# How mutations shape a minibinder for a Brassica yippee-like protein

The starting design is a 71-residue minibinder that lays its first strand along a loop of its target, the Brassica yippee-like protein. All structures and outcomes here are computed, not measured, and real binding may differ.

Target: MAQSVGPRLYSCCNCRNHVGLHDDIISKAFQGRTGRAFLFSHAMNIVVGPKEDRNLLTGLHTVADISCADCNEPLGWKYERAYESSQKYKEGKFIFEKAKIVKEEDW

Starting design: EPRLLGAMEIFVTIDGKKYLMDVPYIRDEKGEYANVYLYSNEGEEAPAKTINIDELKELEKKYPDLSVLHN

Computed backbone of the complex, before any changes:
């Protein structure tokens, strides 16, 4: 039987529901609301809240807060739209605040 | 069509003033390069600067927090 190596996962800090894959991390060097944040290309087991227009230091964006699907813990936000061409690389990407996620298991 | 290989968006301090530095790292038909943007509460402070991978590595030495772009 071949040994299967499972995906490296991040989980909700509150309920440990799986919310992201390590392999989907674009960057660990983003600034979030409460400190460092991680930019992910994909997210799982999250609820995307209402879209809101926000004037960030990097310009106008449409964002939606994201929360854990199981426990509603706030986890970060999704970039729905960026109005500056320099910022369009963020569209469709997810921010998880570092303080809101934990590595699942010892990897 | 551009592919995003990495990025960072962190606060840096230059000459006592705080900026948000935003650095997407991209691959397209022109090759691999990064764009460096600086923002303050007054908006974008200067024209964006495009740098190659060697220049990005030098930038990472100057700003230790950027070293996470390659982790």
């Amino acid at each position: 039987m071949a040994q299967s190596v499972g995906p490296r996962l991040y989980s909700c800090c509150n309920c440990r529901n799986h919310v992201g894959l390590h392999d989907d991390i674009i960057s660990k060097a983003f600034q979030g609301r409460t400190g460092r944040a991680f930019l992910f290309s994909h997210a799982m087991n999250i609820v995307v809240g209402p879209k809101e227009d926000r004037n960030l230091l990097t310009g106008l964006h449409t964002v939606a807060d994201i929360s854990c699907a199981d426990c509603n813990e706030p986890l970060g936000w999704k970039y729905e739209r960026a109005y500056e061409s320099s910022q369009k690389y963020k569209e469709g990407k997810f921010i998880f605040e570092k303080a809101k996620i934990v590595k699942e298991e010892d990897w | 069509e551009p592919r995003l290989l990495g990025a960072m968006e962190i606060f840096v301090t230059i000459d006592g003033k705080k900026y948000l530095m935003d650095v997407p790292y991209i691959r397209d038909e022109k090759g691999e390069y990064a764009n460096v943007y600086l923002y303050s509460n007054e908006g974008e402070e200067a024209p964006a600067k495009t740098i190659n991978i060697d220049e990005l590595k030098e930038l990472e030495k100057k700003y230790p927090d950027l070293s996470v772009l390659h982790n």

Binder A7 and E9 hydrogen-bond to that loop at target S27, A29 and Q31. Binder L4, A7, D22 and P24 surround target Y89, while E9 and D22 form salt bridges with target K90. Binder F11, L20 and Y39 cover target L57.

Each variant mutates the parent sequence, meaning the best binder design so far.

## L20F+D22E+Y37L

Keep or toss, binding-wise? Toss; predicted binding is far worse, with no reliable placement on the target. In the parent sequence, L20 meets target L57, Y37 meets target S86, and D22 bonds to target Y89 and K90. Glutamate keeps the charge but may overreach, though any of the mutations could be responsible.

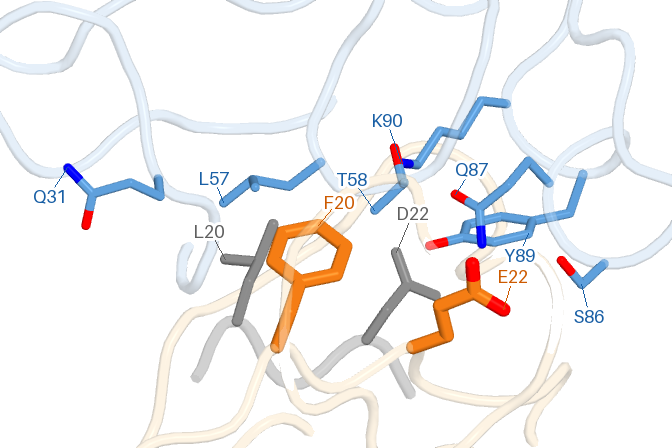
D22E and L20F on the parent pose near target L57, Y89 and K90, with old side chains gray, new ones orange and target residues blue. In every panel, a dashed line is a polar contact in that particular model; a bond that most other predictions lack is treated as absent in the text.

## I26F+N41M

With these swapped in, does the binder hold on any differently? Yes, it is predicted to hold better. Binder position 26, previously without steady contact, now sets a ring against target Y89, and M41 rests on target L57, which asparagine only grazed. The added nonpolar contact plausibly outweighs losing F11's contact with target L57 and Y39's hydrogen bond to target S86. Both mutations carry forward.

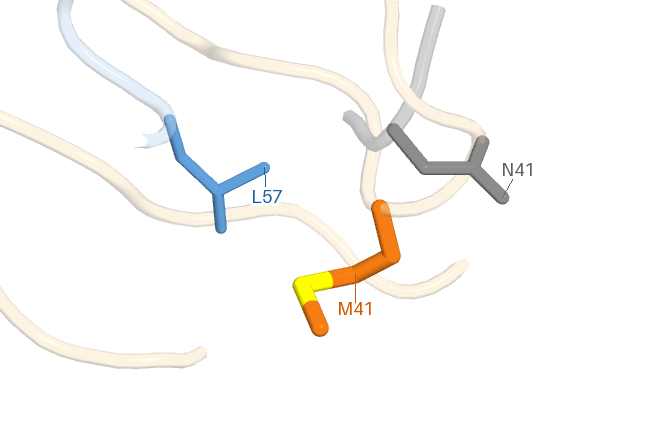
N41M beside target L57.

## L4Y+I10K+E44Q

Might this variant bind more poorly? Yes, far poorer binding is expected, and no clear pose emerges. L4 had nestled against target I26 and Y89, and I10 against target A29, while E44 had no steady partner. Extra bulk or charge may disrupt those nonpolar contacts.

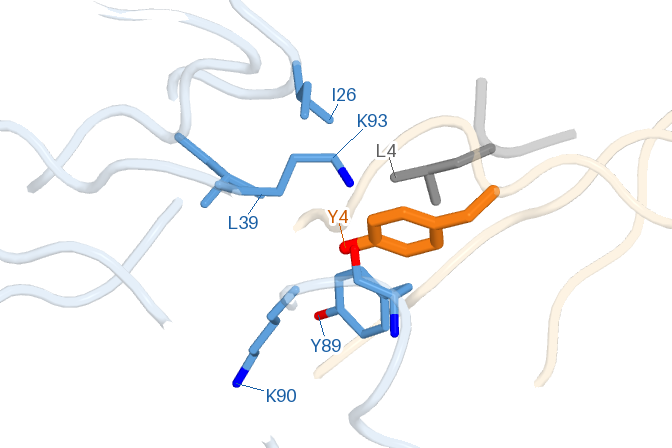
L4Y on the parent pose, near target I26 and Y89.

## G6V+Y39L

How is binding affected? Very negatively, in a prediction that leaves the pose uncertain. Leucine cannot supply Y39's hydrogen bond to target Q87, or its ring against target L57 and T58. Valine may also crowd target I26, which G6 skims.

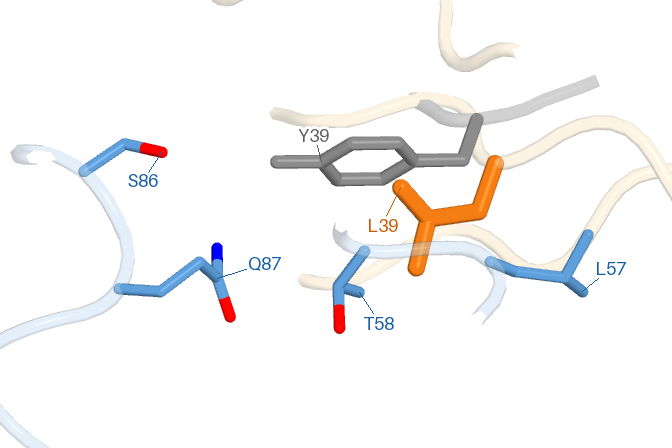
Y39L on the parent pose, near target L57, T58 and Q87.

## E9D+F26K

Tighter, looser or the same? Much looser, as modelled, with no dependable pose. E9 pairs its backbone with target A29 and Q31 and its charge with target K90, which the shorter aspartate might miss. F26K also takes the ring away from target Y89, so the blame is unclear.

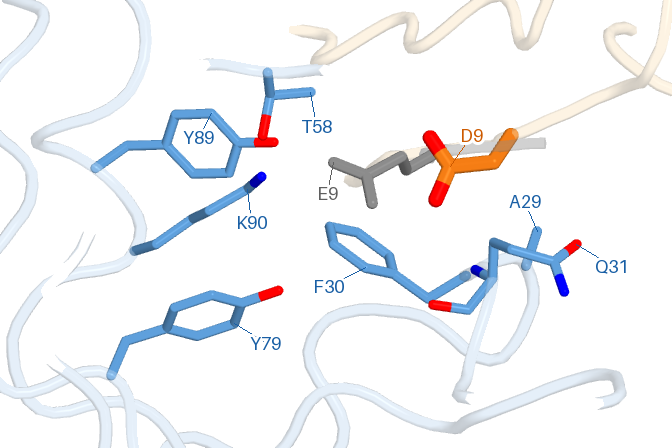
E9D on the parent pose, near target A29, Q31 and K90.

## I10L+D22S

Does this pair leave affinity intact? Yes, predicted affinity is about the same, so the parent sequence stands. S22 keeps the hydrogen bond D22 now makes to target Q87 but gives up target Y89 and K90. L10 reaches beyond target A29 to F30 and R36, and binder Y39 regains its bond to target S86, perhaps compensating.

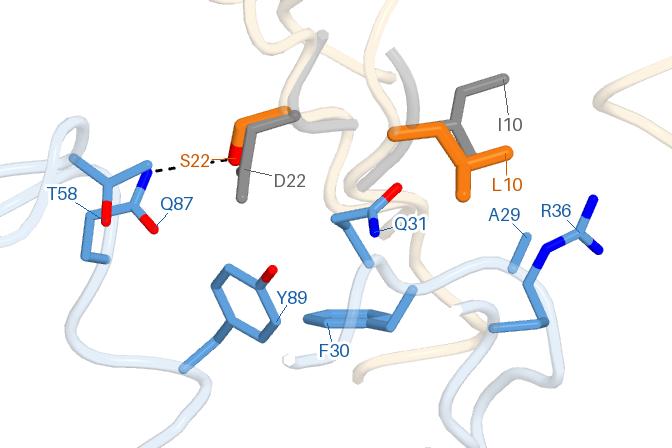
D22S and I10L with target A29, F30, R36 and Q87.

## M8A

Keep this one or toss it? Keep; computed binding improves, and M8A joins the parent sequence. Methionine leaned on target A29, whereas alanine only brushes target S27, A29 and F30. A small side chain may let the strand sit more comfortably along the loop.

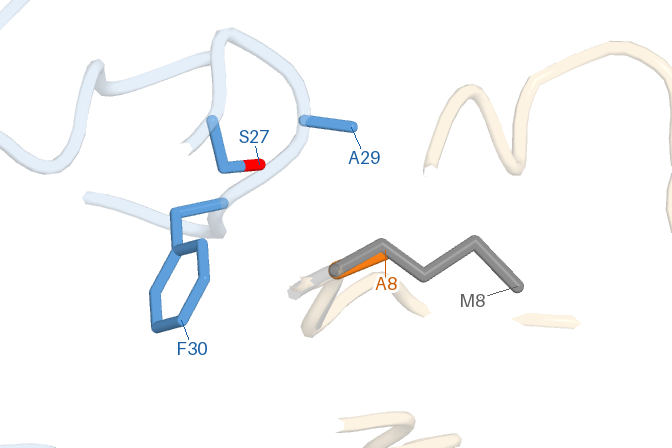
M8A beside target S27, A29 and F30.

## A7P

Does proline here change the binder's hold? Yes, the predicted hold is far weaker, and the binder finds no settled position. A7 makes a backbone hydrogen bond to target S27 and tucks against target F30 and Y89. Proline lacks a backbone NH and distorts strands, which probably spoils this fit.

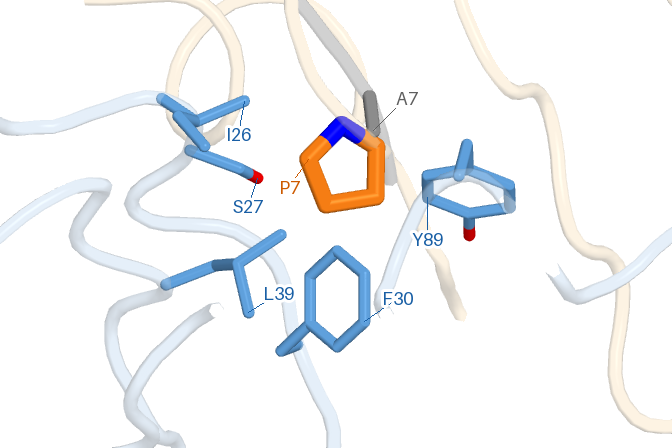
A7P on the parent pose, near target S27, F30 and Y89.

## L4I+D22V+E42W

Should we expect poorer binding? Yes, much poorer binding is predicted. I4 retains contact with target I26 and Y89, and W42 loses only a faint touch on target L57. The likeliest cause is V22, whose nonpolar side chain forfeits the bonds to target Q87, Y89 and K90.

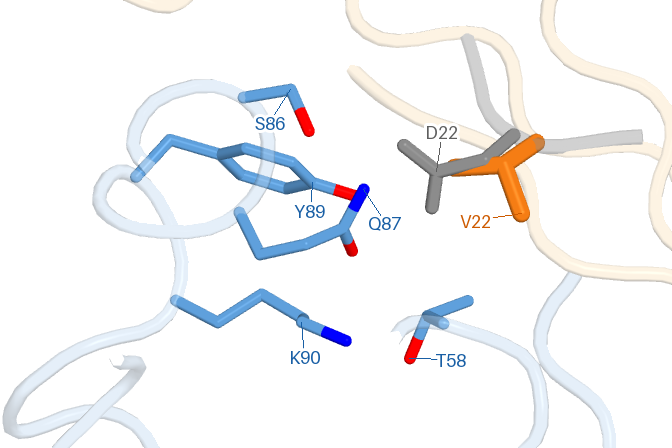
D22V near target Q87, Y89 and K90.

## I10K+E42R

What happens to binding? It is predicted to fall sharply, with no convincing pose. Lysine replaces a nonpolar contact with target A29, and arginine reverses a charge near target L57. Both variants containing I10K fare badly, perhaps through repulsion from target R36, but neither isolates it.

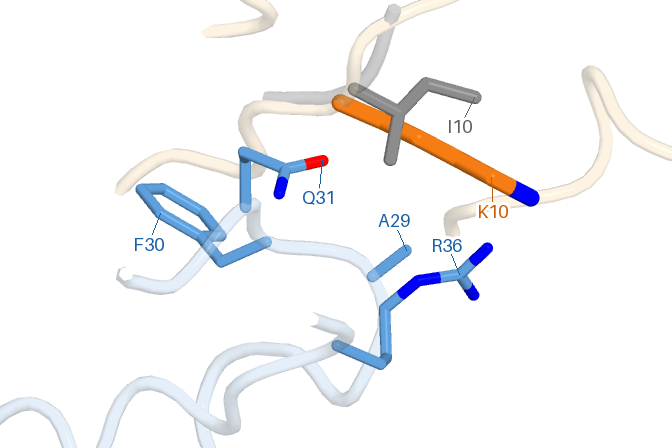
I10K on the parent pose, near target A29 and R36.

## Y25R+E29S+E42D

What is the verdict: tighter, looser or the same? Looser, by prediction. Binder positions 25 and 29 have no steady target contact before or after, and D42 loses a graze with target L57. Binder D65 even regains a salt bridge with target R36, and V68 meets target A29, so the contacts do not explain the decline.

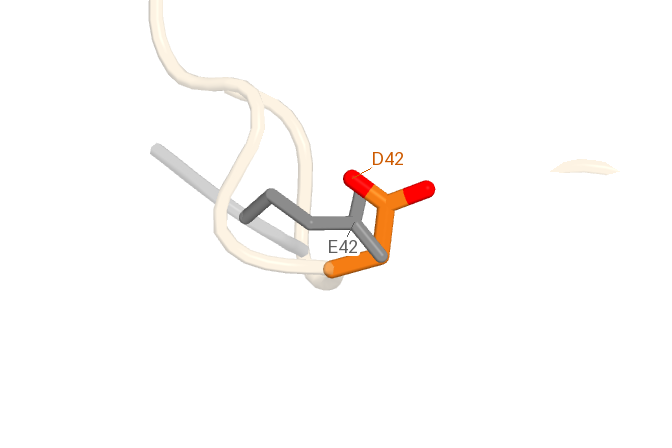
E42D, with no target residue near enough to draw.

## F26E

Does affinity survive this mutation? No, expected affinity drops steeply, and the pose becomes unreliable. Binder F26 lies against target Y89, and a carboxylate is a poor substitute for its ring. Together with the F26K variant, this suggests that neither charge suits the position.

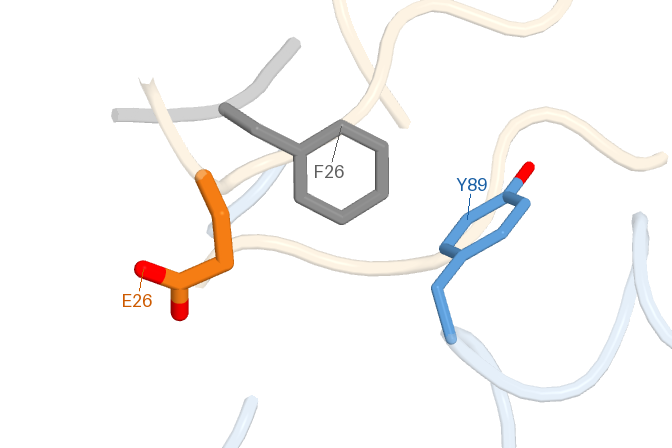
F26E on the parent pose, beside target Y89.

## G6Y+D22M+N71D

Is this one to keep or toss? Toss; modelled binding worsens greatly, without a trustworthy pose. Methionine cannot reproduce D22's polar bonds to target Q87, Y89 and K90, and Y6 may collide with target I26. N71D adds charge where the binder's tail skims target I25 through K28. These effects cannot be separated.

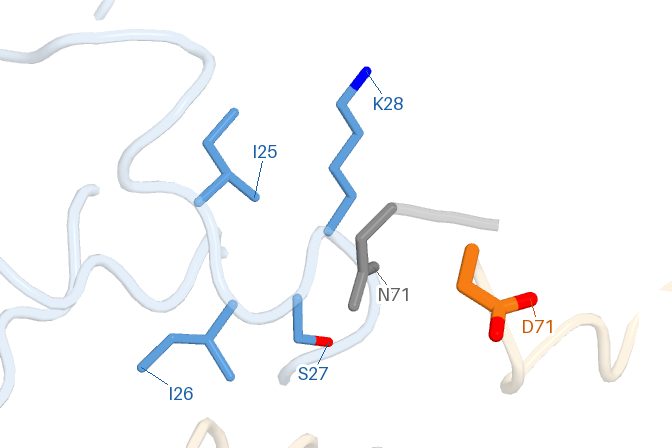
N71D on the parent pose, near target I25, I26, S27 and K28.

## L4A+I10F

Does the binder grip differently with this pair? Yes, it is predicted to lose some hold. A4 still reaches target Y89 but no longer target I26, and F10 hardly meets target A29. That thinner packing may outweigh gains elsewhere, where binder L20, D65 and V68 engage target Q31, R36 and A29, respectively.

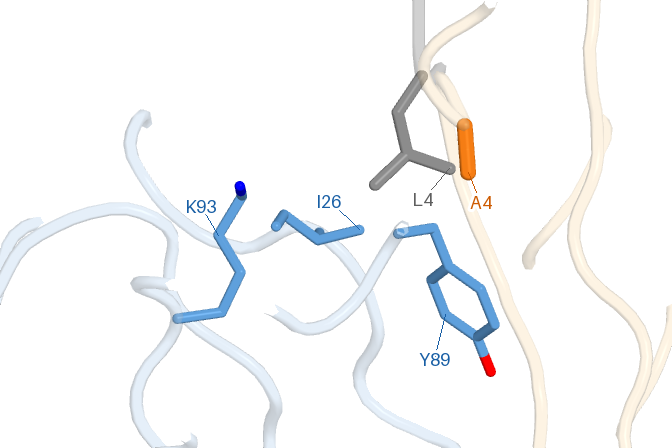
L4A near target I26, Y89 and K93.

## S40T+P47Y+D65G

Might this variant bind less well? No; it is expected to bind better, and all three mutations carry forward. Binder position 40 still grazes target L57, position 47 still lacks steady contact, and G65 sheds what had become a faint touch on target R36. The contacts offer no clear explanation.

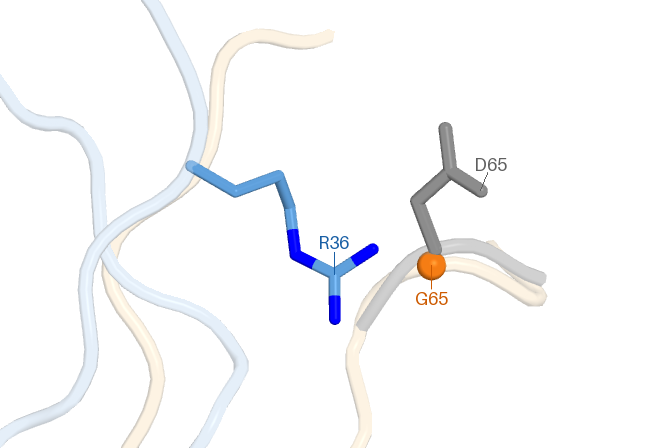
D65G near target R36.

## F11Q+D22T+T40V

How does binding respond? Very poorly in the prediction, and the pose shifts. Q11 loses F11's packing against target Q31 and L57, while V40 still only skims target L57. T22 drops D22's polar bonds, including the one to target Q87 that serine kept. The losses at 11 and 22 may both matter.

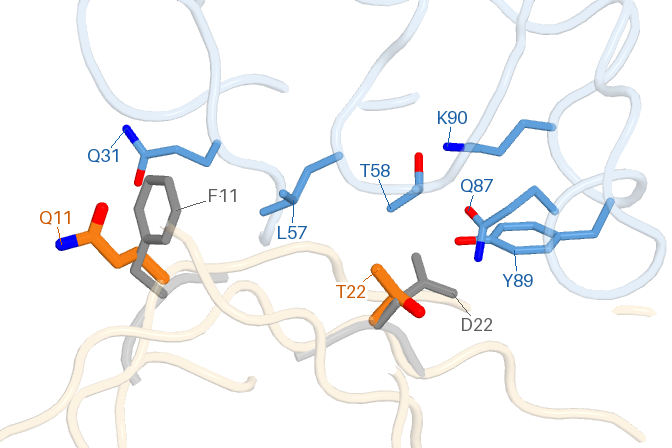
D22T and F11Q with target Q31, L57, Q87 and Y89.

## A7L+F11M

Is binding tighter, looser or unchanged? Far looser, as computed, with no well-defined pose. Leucine may overfill A7's niche by target F30 and Y89, while methionine removes the ring lying against target Q31 and L57.

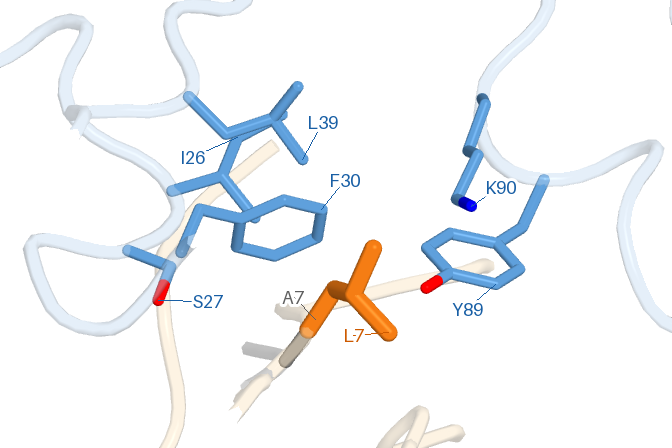
A7L on the parent pose, near target S27, F30 and Y89.

## A8K+I10V+E42S

Is affinity preserved? No, predicted affinity falls a long way. V10 still contacts target A29, and S42 still brushes target L57. K8 presses on target A29 as methionine once did, which fits a preference for a small residue there, although this variant does not isolate it.

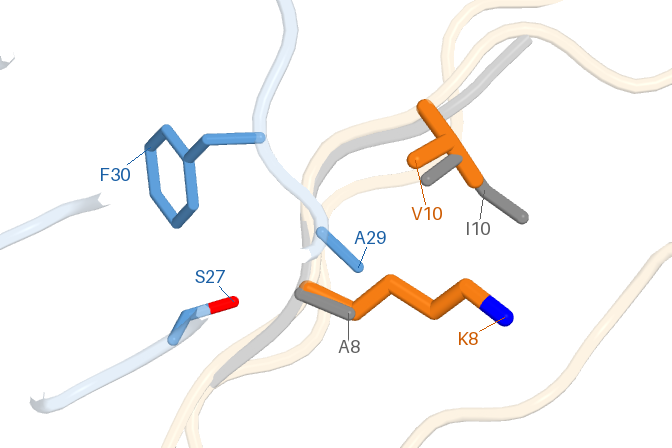
A8K and I10V beside target S27, A29 and F30.

## What the target wants from a binder

The best design overall carries M8A+I26F+S40T+N41M+P47Y+D65G. It is predicted to bind far better than the start, with a confidently modelled interface.

Final design: EPRLLGAAEIFVTIDGKKYLMDVPYFRDEKGEYANVYLYTMEGEEAYAKTINIDELKELEKKYPGLSVLHN

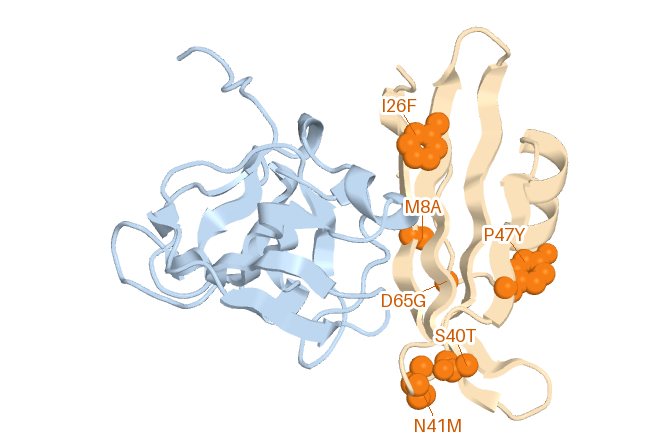
The final complex, with the target pale blue, the binder pale orange and side chains that differ from the start as orange spheres.

The predictions favor a binder strand hydrogen-bonded along target S27 to Q31, with alanines at binder positions 7 and 8, isoleucine or leucine at 10, and E9 reaching target K90. They also favor nonpolar cover for target Y89, from binder L4, A7, P24 and F26, and for target L57, from binder F11, L20, Y39 and M41.

Between those patches, binder Y39 bonds to target S86 and Q87, and binder D22 to target Q87, Y89 and K90. Position 22 appears to suit a short, unbranched polar side chain, since only serine, alongside I10L, matches aspartate.

The clearest things to avoid are proline at binder position 7, glutamate at 26 and a long side chain at 8. Bulk at 6 or 7, lysine at 10 and loss of the rings at 11 or 39 also look unfavorable, though those predictions come only from combined mutations.